Mutations at the interface of a nanobody with a RidA family protein

The target is a RidA family protein from Microbacterium: MDIDIIAPDHESPEEGSFSPAMRAGGWVFTSGQVGERTNGTVPESFPDEVELALDNLESVLAAAGSDLAHVMRIEVILADMSDFAAMNEVYRKRMSAPRPARYTHGSALAPGYRVEFVATAVVVD

The starting binder is a nanobody (VHH): EVQLVESGGGLVQTGDSLRLSCAASGSTVSGYNMAWFRQAPGKQRELVARVSYLGDTDYADFAKVRFTISRDTAKQTVYLQMSSLRPEDTAVYYCAVYNRYQGYWGQGTQVTVSS

The predicted pose of the binder on its target:
């Protein structure tokens, strides 16, 4: 079984502590994706940060030959669980039914981020 | 590892100015975003301002007019210039240095604004 290291065009996986995604046997495993713009800023509003985090997840999935519709399992980490409803509102609009198995919890995130997504997906045929 | 040391806090009067500094050591932080957060007693820590590794800035609404963030990459230092200080600005101010992968917090510096 061949194992592919997946990185967006402007990242080099050998220079970081982890790969943006790994692919093997038709399966894709992403690292945590946060709502950061390419210039390093984060949207002021929380719903926009969630949108951007999902955009970044989608970009990594696309580089691996997948997409949001082929996510099987998604983990959602919130810096503050009081944001659950606001996260879920954006999530339901972006993730088409049938939606992946989901695991949501609260935990400290790196400073400046309020949401993080981790996905396990299958490659699109 | 990155170690962060804040300085410049203290007790001031309403209307005064203060400049906070945060120096990073241990590793190069040129590729990191830098930010100031604050936490008043009994409240959640909140963003004050950030400056990205590319120099773009964001501010919380309460800070947009009265506070200015800047960074000196050669000195590995981020600054927060605070003017027209008010009692509600009383808090511990924390420096943060971070990217998409990891982040570091400073120990905090107390700012107290009296009437």
């Amino acid at each position: 079984m061949d194992i592919d290291i997946i990185a967006p065009d402007h990242e080099s996986p050998e220079e970081g502590s982890f790969s943006p995604a790994m692919r093997a046997g038709g399966w894709v495993f992403t690292s945590g994706q946060v709502g950061e713009r390419t210039n390093g800023t984060v949207p002021e509003s929380f719903p926009d940060e969630v949108e951007l985090a999902l955009d970044n997840l989608e970009s990594v999935l696309a580089a691996a030959g997948s997409d949001l519709a082929h996510v099987m399992r998604i983990e959602v980490i919130l810096a503050d669980m009081s944001d659950f409803a606001a996260m879920n509102e954006v999530y339901r609009k972006r993730m088409s039914a049938p939606r992946p198995a989901r695991y949501t919890h609260g935990s400290a995130l790196a400073p400046g981020y309020r949401v993080e997504f981790v996905a396990t997906a299958v490659v699109v045929d | 590892e990155v170690q962060l040391v804040e300085s410049g806090g203290g007790l001031v009067q309403t209307g005064d100015s203060l400049r906070l500094s945060c120096a990073a050591s241990g590793s190069t932080v040129s590729g990191y975003n830098m930010a100031w957060f604050r936490q008043a007693p009994g409240k959640q820590r909140e963003l004050v301002a950030r400056v990205s590794y590319l120099g773009d800035t964001d501010y919380a609404d309460f800070a947009k007019v009265r506070f200015t963030i800047s960074r000196d990459t050669a000195k590995q230092t981020v600054y927060l210039q605070m003017s027209s200080l008010r009692p509600e600005d009383t808090a511990v101010y924390y420096c943060a240095v971070y990217n998409r992968y990891q982040g570091y917090w400073g120990q905090g510096t107390q700012v107290t604004v009296s009437s």

The site is made of target loops: one carrying Glu11, Ser17 and Phe18, a largely polar stretch from Val34 to Glu44, and a turn around Pro111. The nanobody initially meets the first with CDR3, the second mainly with CDR2, and Pro111 with its own Phe37, Ala96, Tyr98 and Trp105. Numbering is sequential along each chain and follows no antibody scheme.

All structures and outcomes here are computed, and none has been confirmed by experiment. Each trial mutates the best nanobody so far, called the reference, and is compared with it.

Trial 1. R50Y and N99R are made together. Arg50 in CDR2 lies against target Val42 and hydrogen-bonds to the Gly112 backbone, while Asn99 in CDR3 only grazes target Ala110 and Tyr113. The variant is predicted to bind worse and is set aside. It cannot be placed reliably on the target, so its contacts are unknown. Tyrosine may be unable to span two loops as arginine does, although N99R could also contribute.

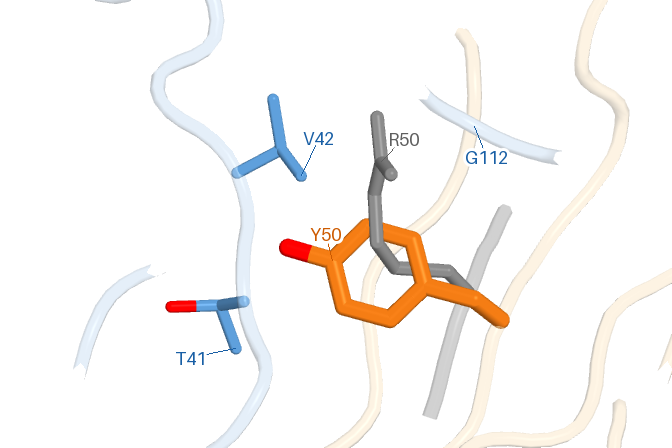
R50Y near target Thr41, Val42 and Gly112, with the old side chain gray, the new one orange and target residues blue. These views use one predicted model apiece and draw its polar contacts as dashes; the discussion ignores those that don't recur across predictions.

Trial 2. S52Q and D58H in CDR2 accompany G103I in CDR3. Ser52 hydrogen-bonds to the backbone of target Asn39 and touches Gly40, Asp58 rests on target Thr41, and Gly103 skims target Pro111. The combination is predicted to be deleterious, and the reference stands. No dependable binding geometry emerges. All three residues grow, which makes crowding a plausible cause.

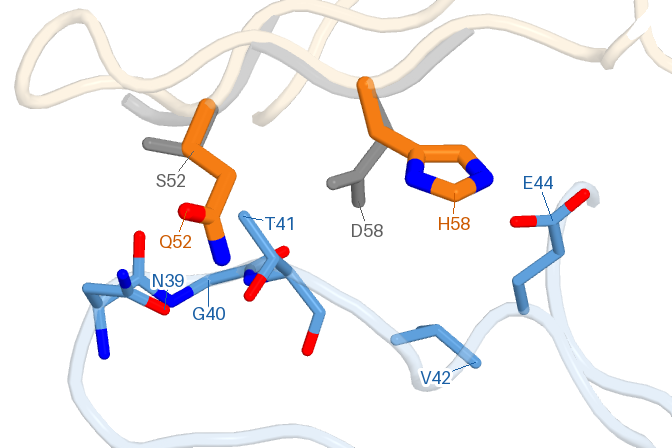
S52Q and D58H, overlaid on the reference pose, beside target Asn39 to Val42.

Trial 3. R50Y is now paired with D58N, altering the arginine between target Val42 and Gly112 and the aspartate on target Thr41. This variant is expected to be a weaker binder and is not kept. Its placement is uncertain. The mutation shared with trial 1 casts suspicion on R50Y, without isolating it.

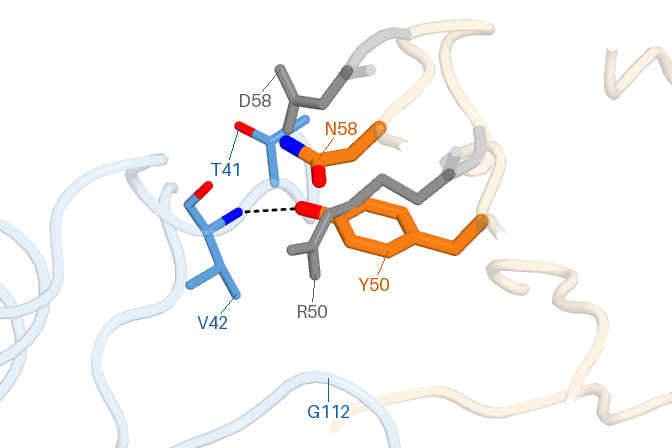
R50Y and D58N with target Thr41, Val42 and Gly112.

Trial 4. R50S shortens the side chain reaching target Val42 and Gly112, and Y101L replaces a CDR3 tyrosine that hydrogen-bonds to target Glu11 and leans on Phe18. The pair is predicted to diminish binding and is dropped. The modelled complex is too uncertain to read, but serine lacks arginine's reach and leucine has no hydroxyl, so either site could suffer.

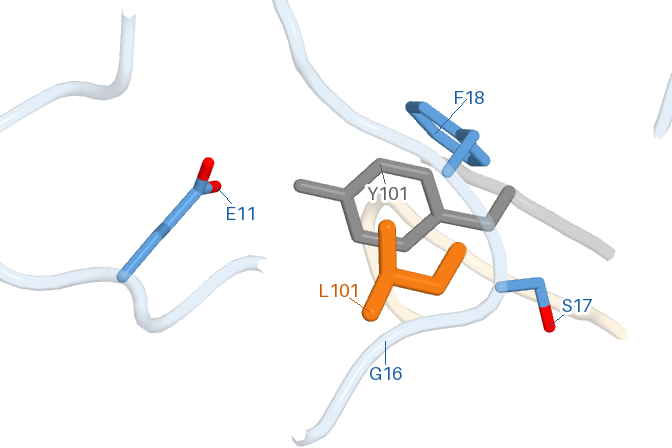
Y101L beside target Glu11, Gly16, Ser17 and Phe18.

Trial 5. R50K keeps a positive charge at the position facing target Val42 and Gly112, while D58Y substitutes an aromatic ring for the acid on target Thr41. The variant is predicted to bind more weakly, leaving the reference unchanged. Again no trustworthy pose results. Charge alone may not replace arginine's flat guanidinium group, or the tyrosine may be too bulky.

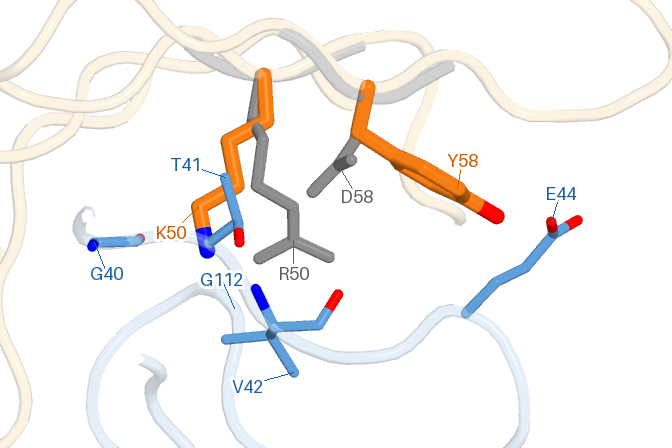
R50K and D58Y, overlaid on the reference pose, near target Thr41, Val42 and Gly112.

Trial 6. Y101D alone replaces the tyrosine that contacts target Glu11 and Phe18. The mutation is predicted to be beneficial and enters the reference. Asp101 gives up the Glu11 bond but stays against Phe18, and it now touches and hydrogen-bonds to target Ser17. Elsewhere, binder Asp61 gains a backbone hydrogen bond with target Glu44. A compact hydrogen-bond acceptor seems to suit the Ser17 loop better than a large ring.

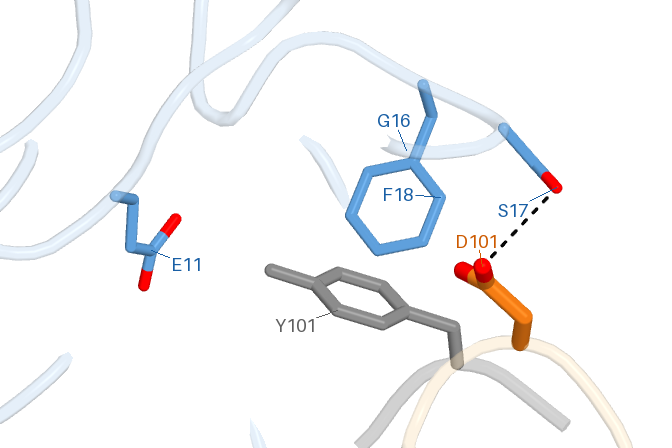
Y101D with target Glu11, Gly16, Ser17 and Phe18.

Trial 7. D58N, R100K and D101E are all conservative. In the reference, Asp58 touches target Thr41 and bonds to the Val42 backbone, Arg100 in CDR3 forms a salt bridge with target Glu11 and touches Phe18, and Asp101 engages target Ser17 and Phe18. The set is predicted to be neutral and is not adopted. Asn58 and Glu101 preserve their predecessors' contacts, whereas Lys100 moves to target Val34 and Glu36. These positions appear to tolerate similar residues, though opposing effects could cancel.

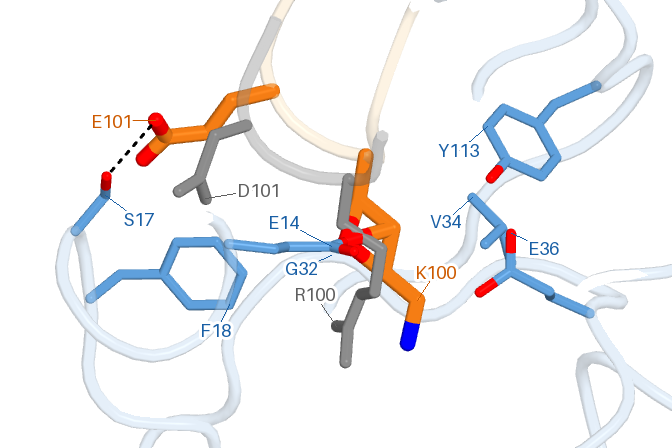
R100K and D101E among target Ser17, Phe18, Val34 and Glu36.

Trial 8. D58G and R100G remove side chains from positions that meet target Thr41 and Val42, and Glu11 and Phe18, respectively. A96K replaces the small CDR3 residue against target Pro111. This variant is predicted to bind far worse and is discarded. It has no reliable pose. A long, charged lysine may disrupt the nonpolar surroundings of Pro111, and the glycines may both cost contacts and loosen the binder.

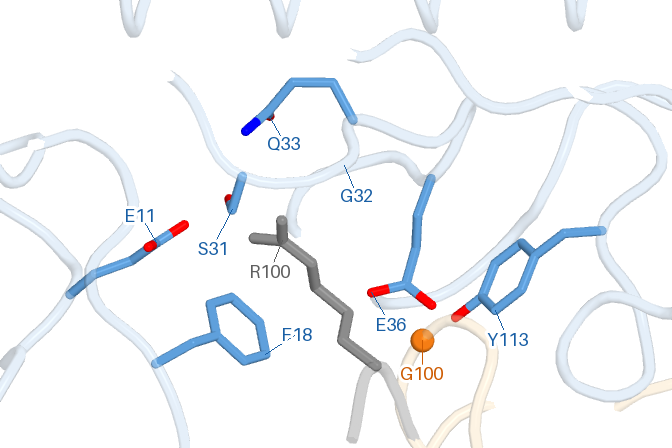
R100G, overlaid on the reference pose, with target Glu11, Phe18, Gln33 and Glu36.

Trial 9. Y53K, Y59F and Y98W replace three tyrosines. In CDR2, Tyr53 now only brushes target Thr38 and Gly40, as Tyr59 does target Glu44, while Tyr98 in CDR3 sits against target Pro111 and Tyr113. A weaker binder is expected, so the reference is retained. Trp98 keeps both contacts and adds a hydrogen bond to Tyr113, while Lys53 and Phe59 find no lasting partner. The contacts do not clearly explain the decline.

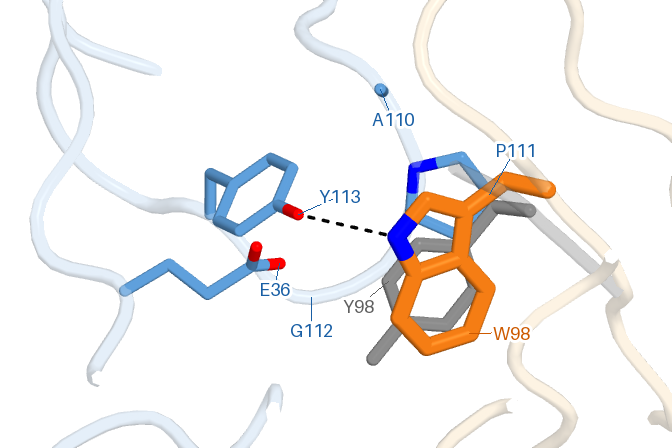
Y98W near target Glu36 and Ala110 to Tyr113.

Trial 10. R50H, L54I and D56S all fall in CDR2, where Arg50 links target Val42 and Gly112, and Leu54 and Asp56 both touch target Asn39. They are predicted to be strongly deleterious and are not carried forward. The variant cannot be positioned with confidence. Histidine is shorter than arginine and mostly uncharged, which may matter, but the changes beside Asn39 could share responsibility.

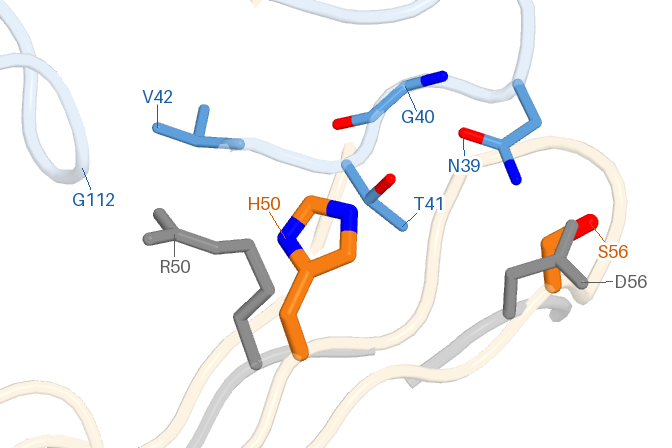
R50H and D56S with target Asn39, Val42 and Gly112.

Trial 11. N33H changes the CDR1 residue that hydrogen-bonds to target Glu36, and D101E lengthens the acid at target Ser17 and Phe18. Together they are predicted to boost binding, giving a new reference. His33 keeps the bond and adds packing against target Glu36 and Gly40. Glu101 retains only Phe18, and binder Arg100 gains contact with target Val34. The histidine ring plausibly fills more space while remaining a donor, though its effect is not isolated.

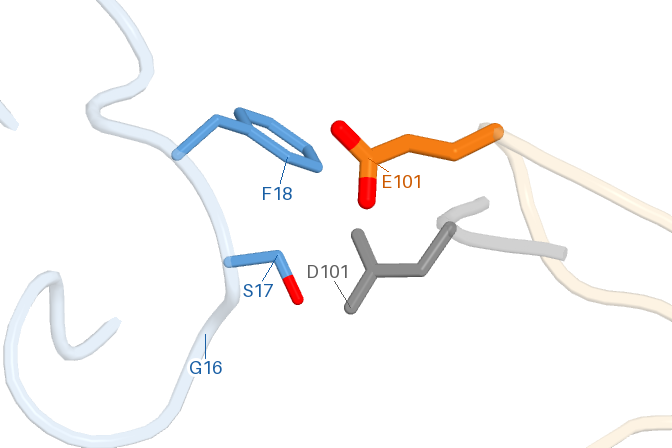
D101E beside target Gly16, Ser17 and Phe18.

Trial 12. L54I reshapes the side chain on target Asn39, and E101Q neutralizes the one on target Phe18. The variant is predicted to bind much more weakly and is rejected. Yet Ile54 still touches Asn39, binder Asp56 gains a hydrogen bond to it, and Gln101 lies along target Gly16 to Phe18, bonding to the backbone and side chain of Ser17. These contacts do not account for the loss. Negative charge at position 101 may matter, or branching near the backbone may be unwelcome at 54.

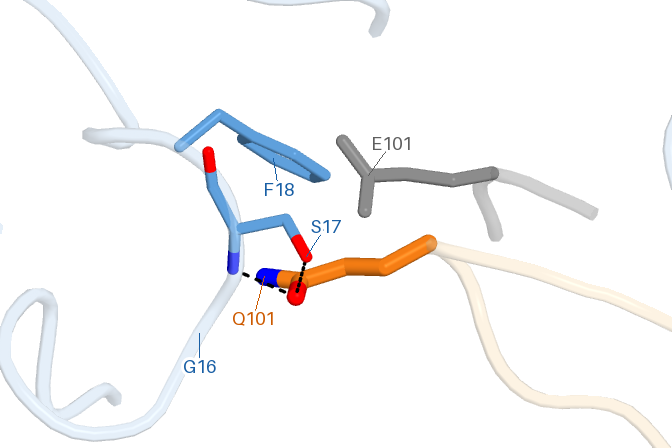
E101Q beside target Gly16, Ser17 and Phe18.

Trial 13. R100K is made alone, replacing an arginine that pairs with target Glu11 and touches Val34. Predicted binding is essentially unchanged, and the reference keeps arginine. Lys100 preserves both contacts and also touches target Glu36, while binder Glu101 gains contact with target Ser17, including a bond to its backbone. Either basic residue apparently serves in this acidic neighborhood.

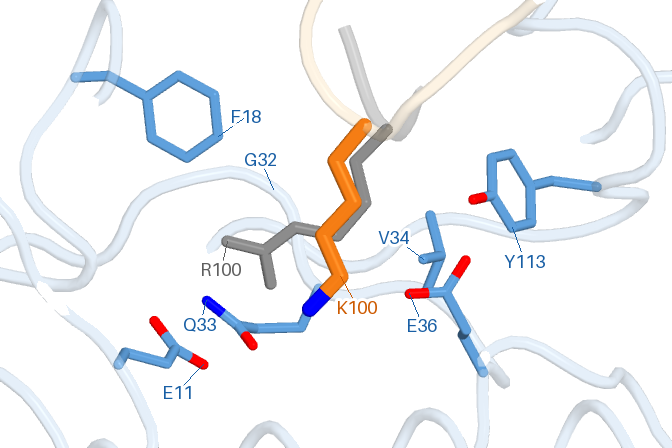
R100K among target Glu11, Phe18, Val34 and Glu36.

Trial 14. R50S, L54G and N99V alter the arginine at target Val42 and Gly112, the leucine on target Asn39, and the asparagine in marginal contact with target Ala110 and Tyr113. The result is expected to be a far weaker binder and is abandoned. No credible arrangement of the complex is obtained. Trimming two CDR2 side chains probably removes support for the target loops, while the role of N99V is unresolved.

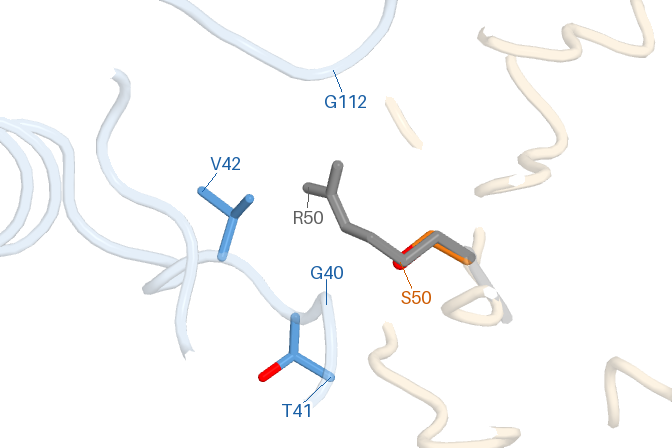
R50S, overlaid on the reference pose, near target Gly40 to Val42 and Gly112.

Trial 15. L54Q and D56Y replace two CDR2 residues resting on target Asn39. This variant is predicted to bind more tightly and becomes the reference. Both new residues keep that contact, and Gln54 adds a hydrogen bond to the backbone of target Thr38. Binder Arg100 gains one to the backbone of target Gly32, while binder His33 loses its packing against target Glu36. An amide may suit the exposed backbone better than leucine, and tyrosine may offer Asn39 a broader surface.

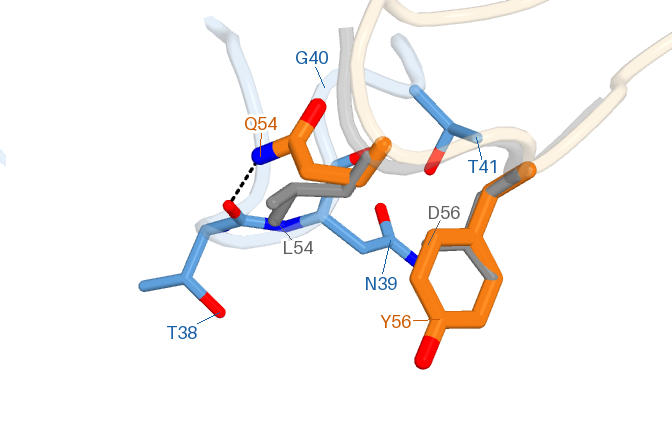
L54Q and D56Y along target Thr38 to Thr41.

Trial 16. S52T, Y59F and R100K are combined. Ser52 bonds to the backbone of target Asn39 and touches Gly40, Tyr59 grazes target Glu44, and Arg100 contacts target Glu11, Phe18, Gly32 and Val34. The variant is predicted to bind better, and all three mutations are kept. Thr52 retains the bond and packs along target Asn39 to Thr41, Phe59 remains peripheral, and Lys100 trades the arginine's contacts for a salt bridge with target Glu36. Elsewhere, binder Glu101 gains bonds to target Ser17, binder Asp61 touches target Glu44, and binder Arg50 loses its bond to target Gly112. Since R100K alone is neutral in trial 13, threonine's extra methyl group is a plausible but unproven source of the gain.

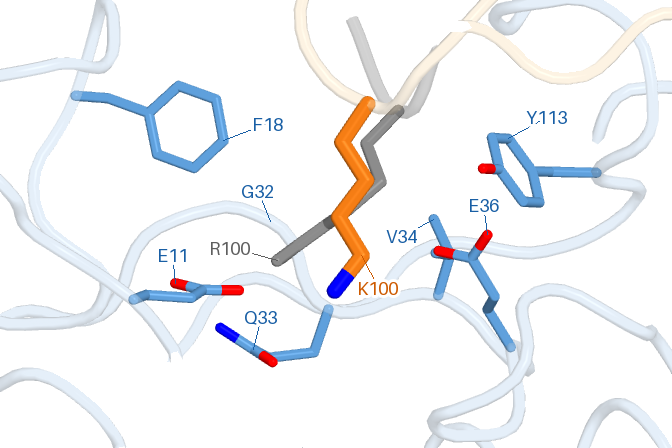
R100K with target Glu11, Phe18, Gly32, Val34 and Glu36.

The best design overall comes from trial 16, carries N33H, S52T, L54Q, D56Y, Y59F, R100K and Y101E, and is predicted to bind far better than the start. Its interface is modelled with confidence and includes a hydrogen bond from framework Gln44 to target Asp80.

Its sequence is: EVQLVESGGGLVQTGDSLRLSCAASGSTVSGYHMAWFRQAPGKQRELVARVTYQGYTDFADFAKVRFTISRDTAKQTVYLQMSSLRPEDTAVYYCAVYNKEQGYWGQGTQVTVSS

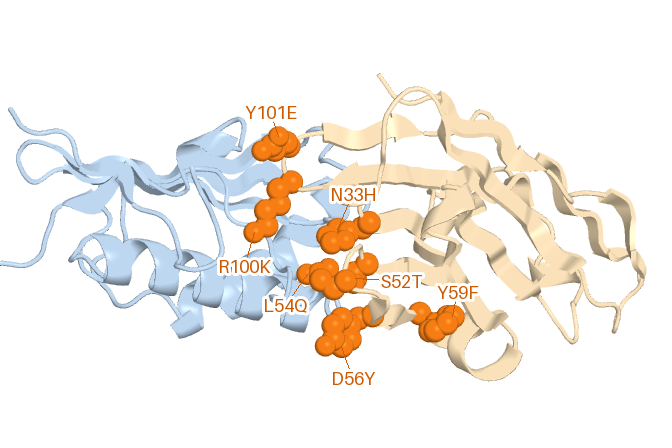
The whole final complex, with the target pale blue, the binder pale orange and side chains that differ from the start as orange spheres.

Against this target, the predictions favor a binder that surrounds target Pro111 with aromatic Phe37, Tyr98 and Trp105 and a small Ala96. Along target Thr38 to Val42, they favor polar residues that bond to the backbone, namely Thr52, Gln54 and Asp58, supported by packing from Tyr56 and Arg50. Every variant lacking Arg50 is predicted to bind worse, although that residue is never mutated alone. Target Glu36 is well matched by a donor such as His33 and a basic residue at binder position 100, while target Ser17 and Phe18 appear to prefer an acid at 101.

The predictions argue against replacing Arg50 and, on the evidence of combined mutations only, against lysine at 96, isoleucine at 54, neutralizing 101 or cutting interface residues back to glycine. Additional hydrogen bonds do not by themselves ensure tighter predicted binding.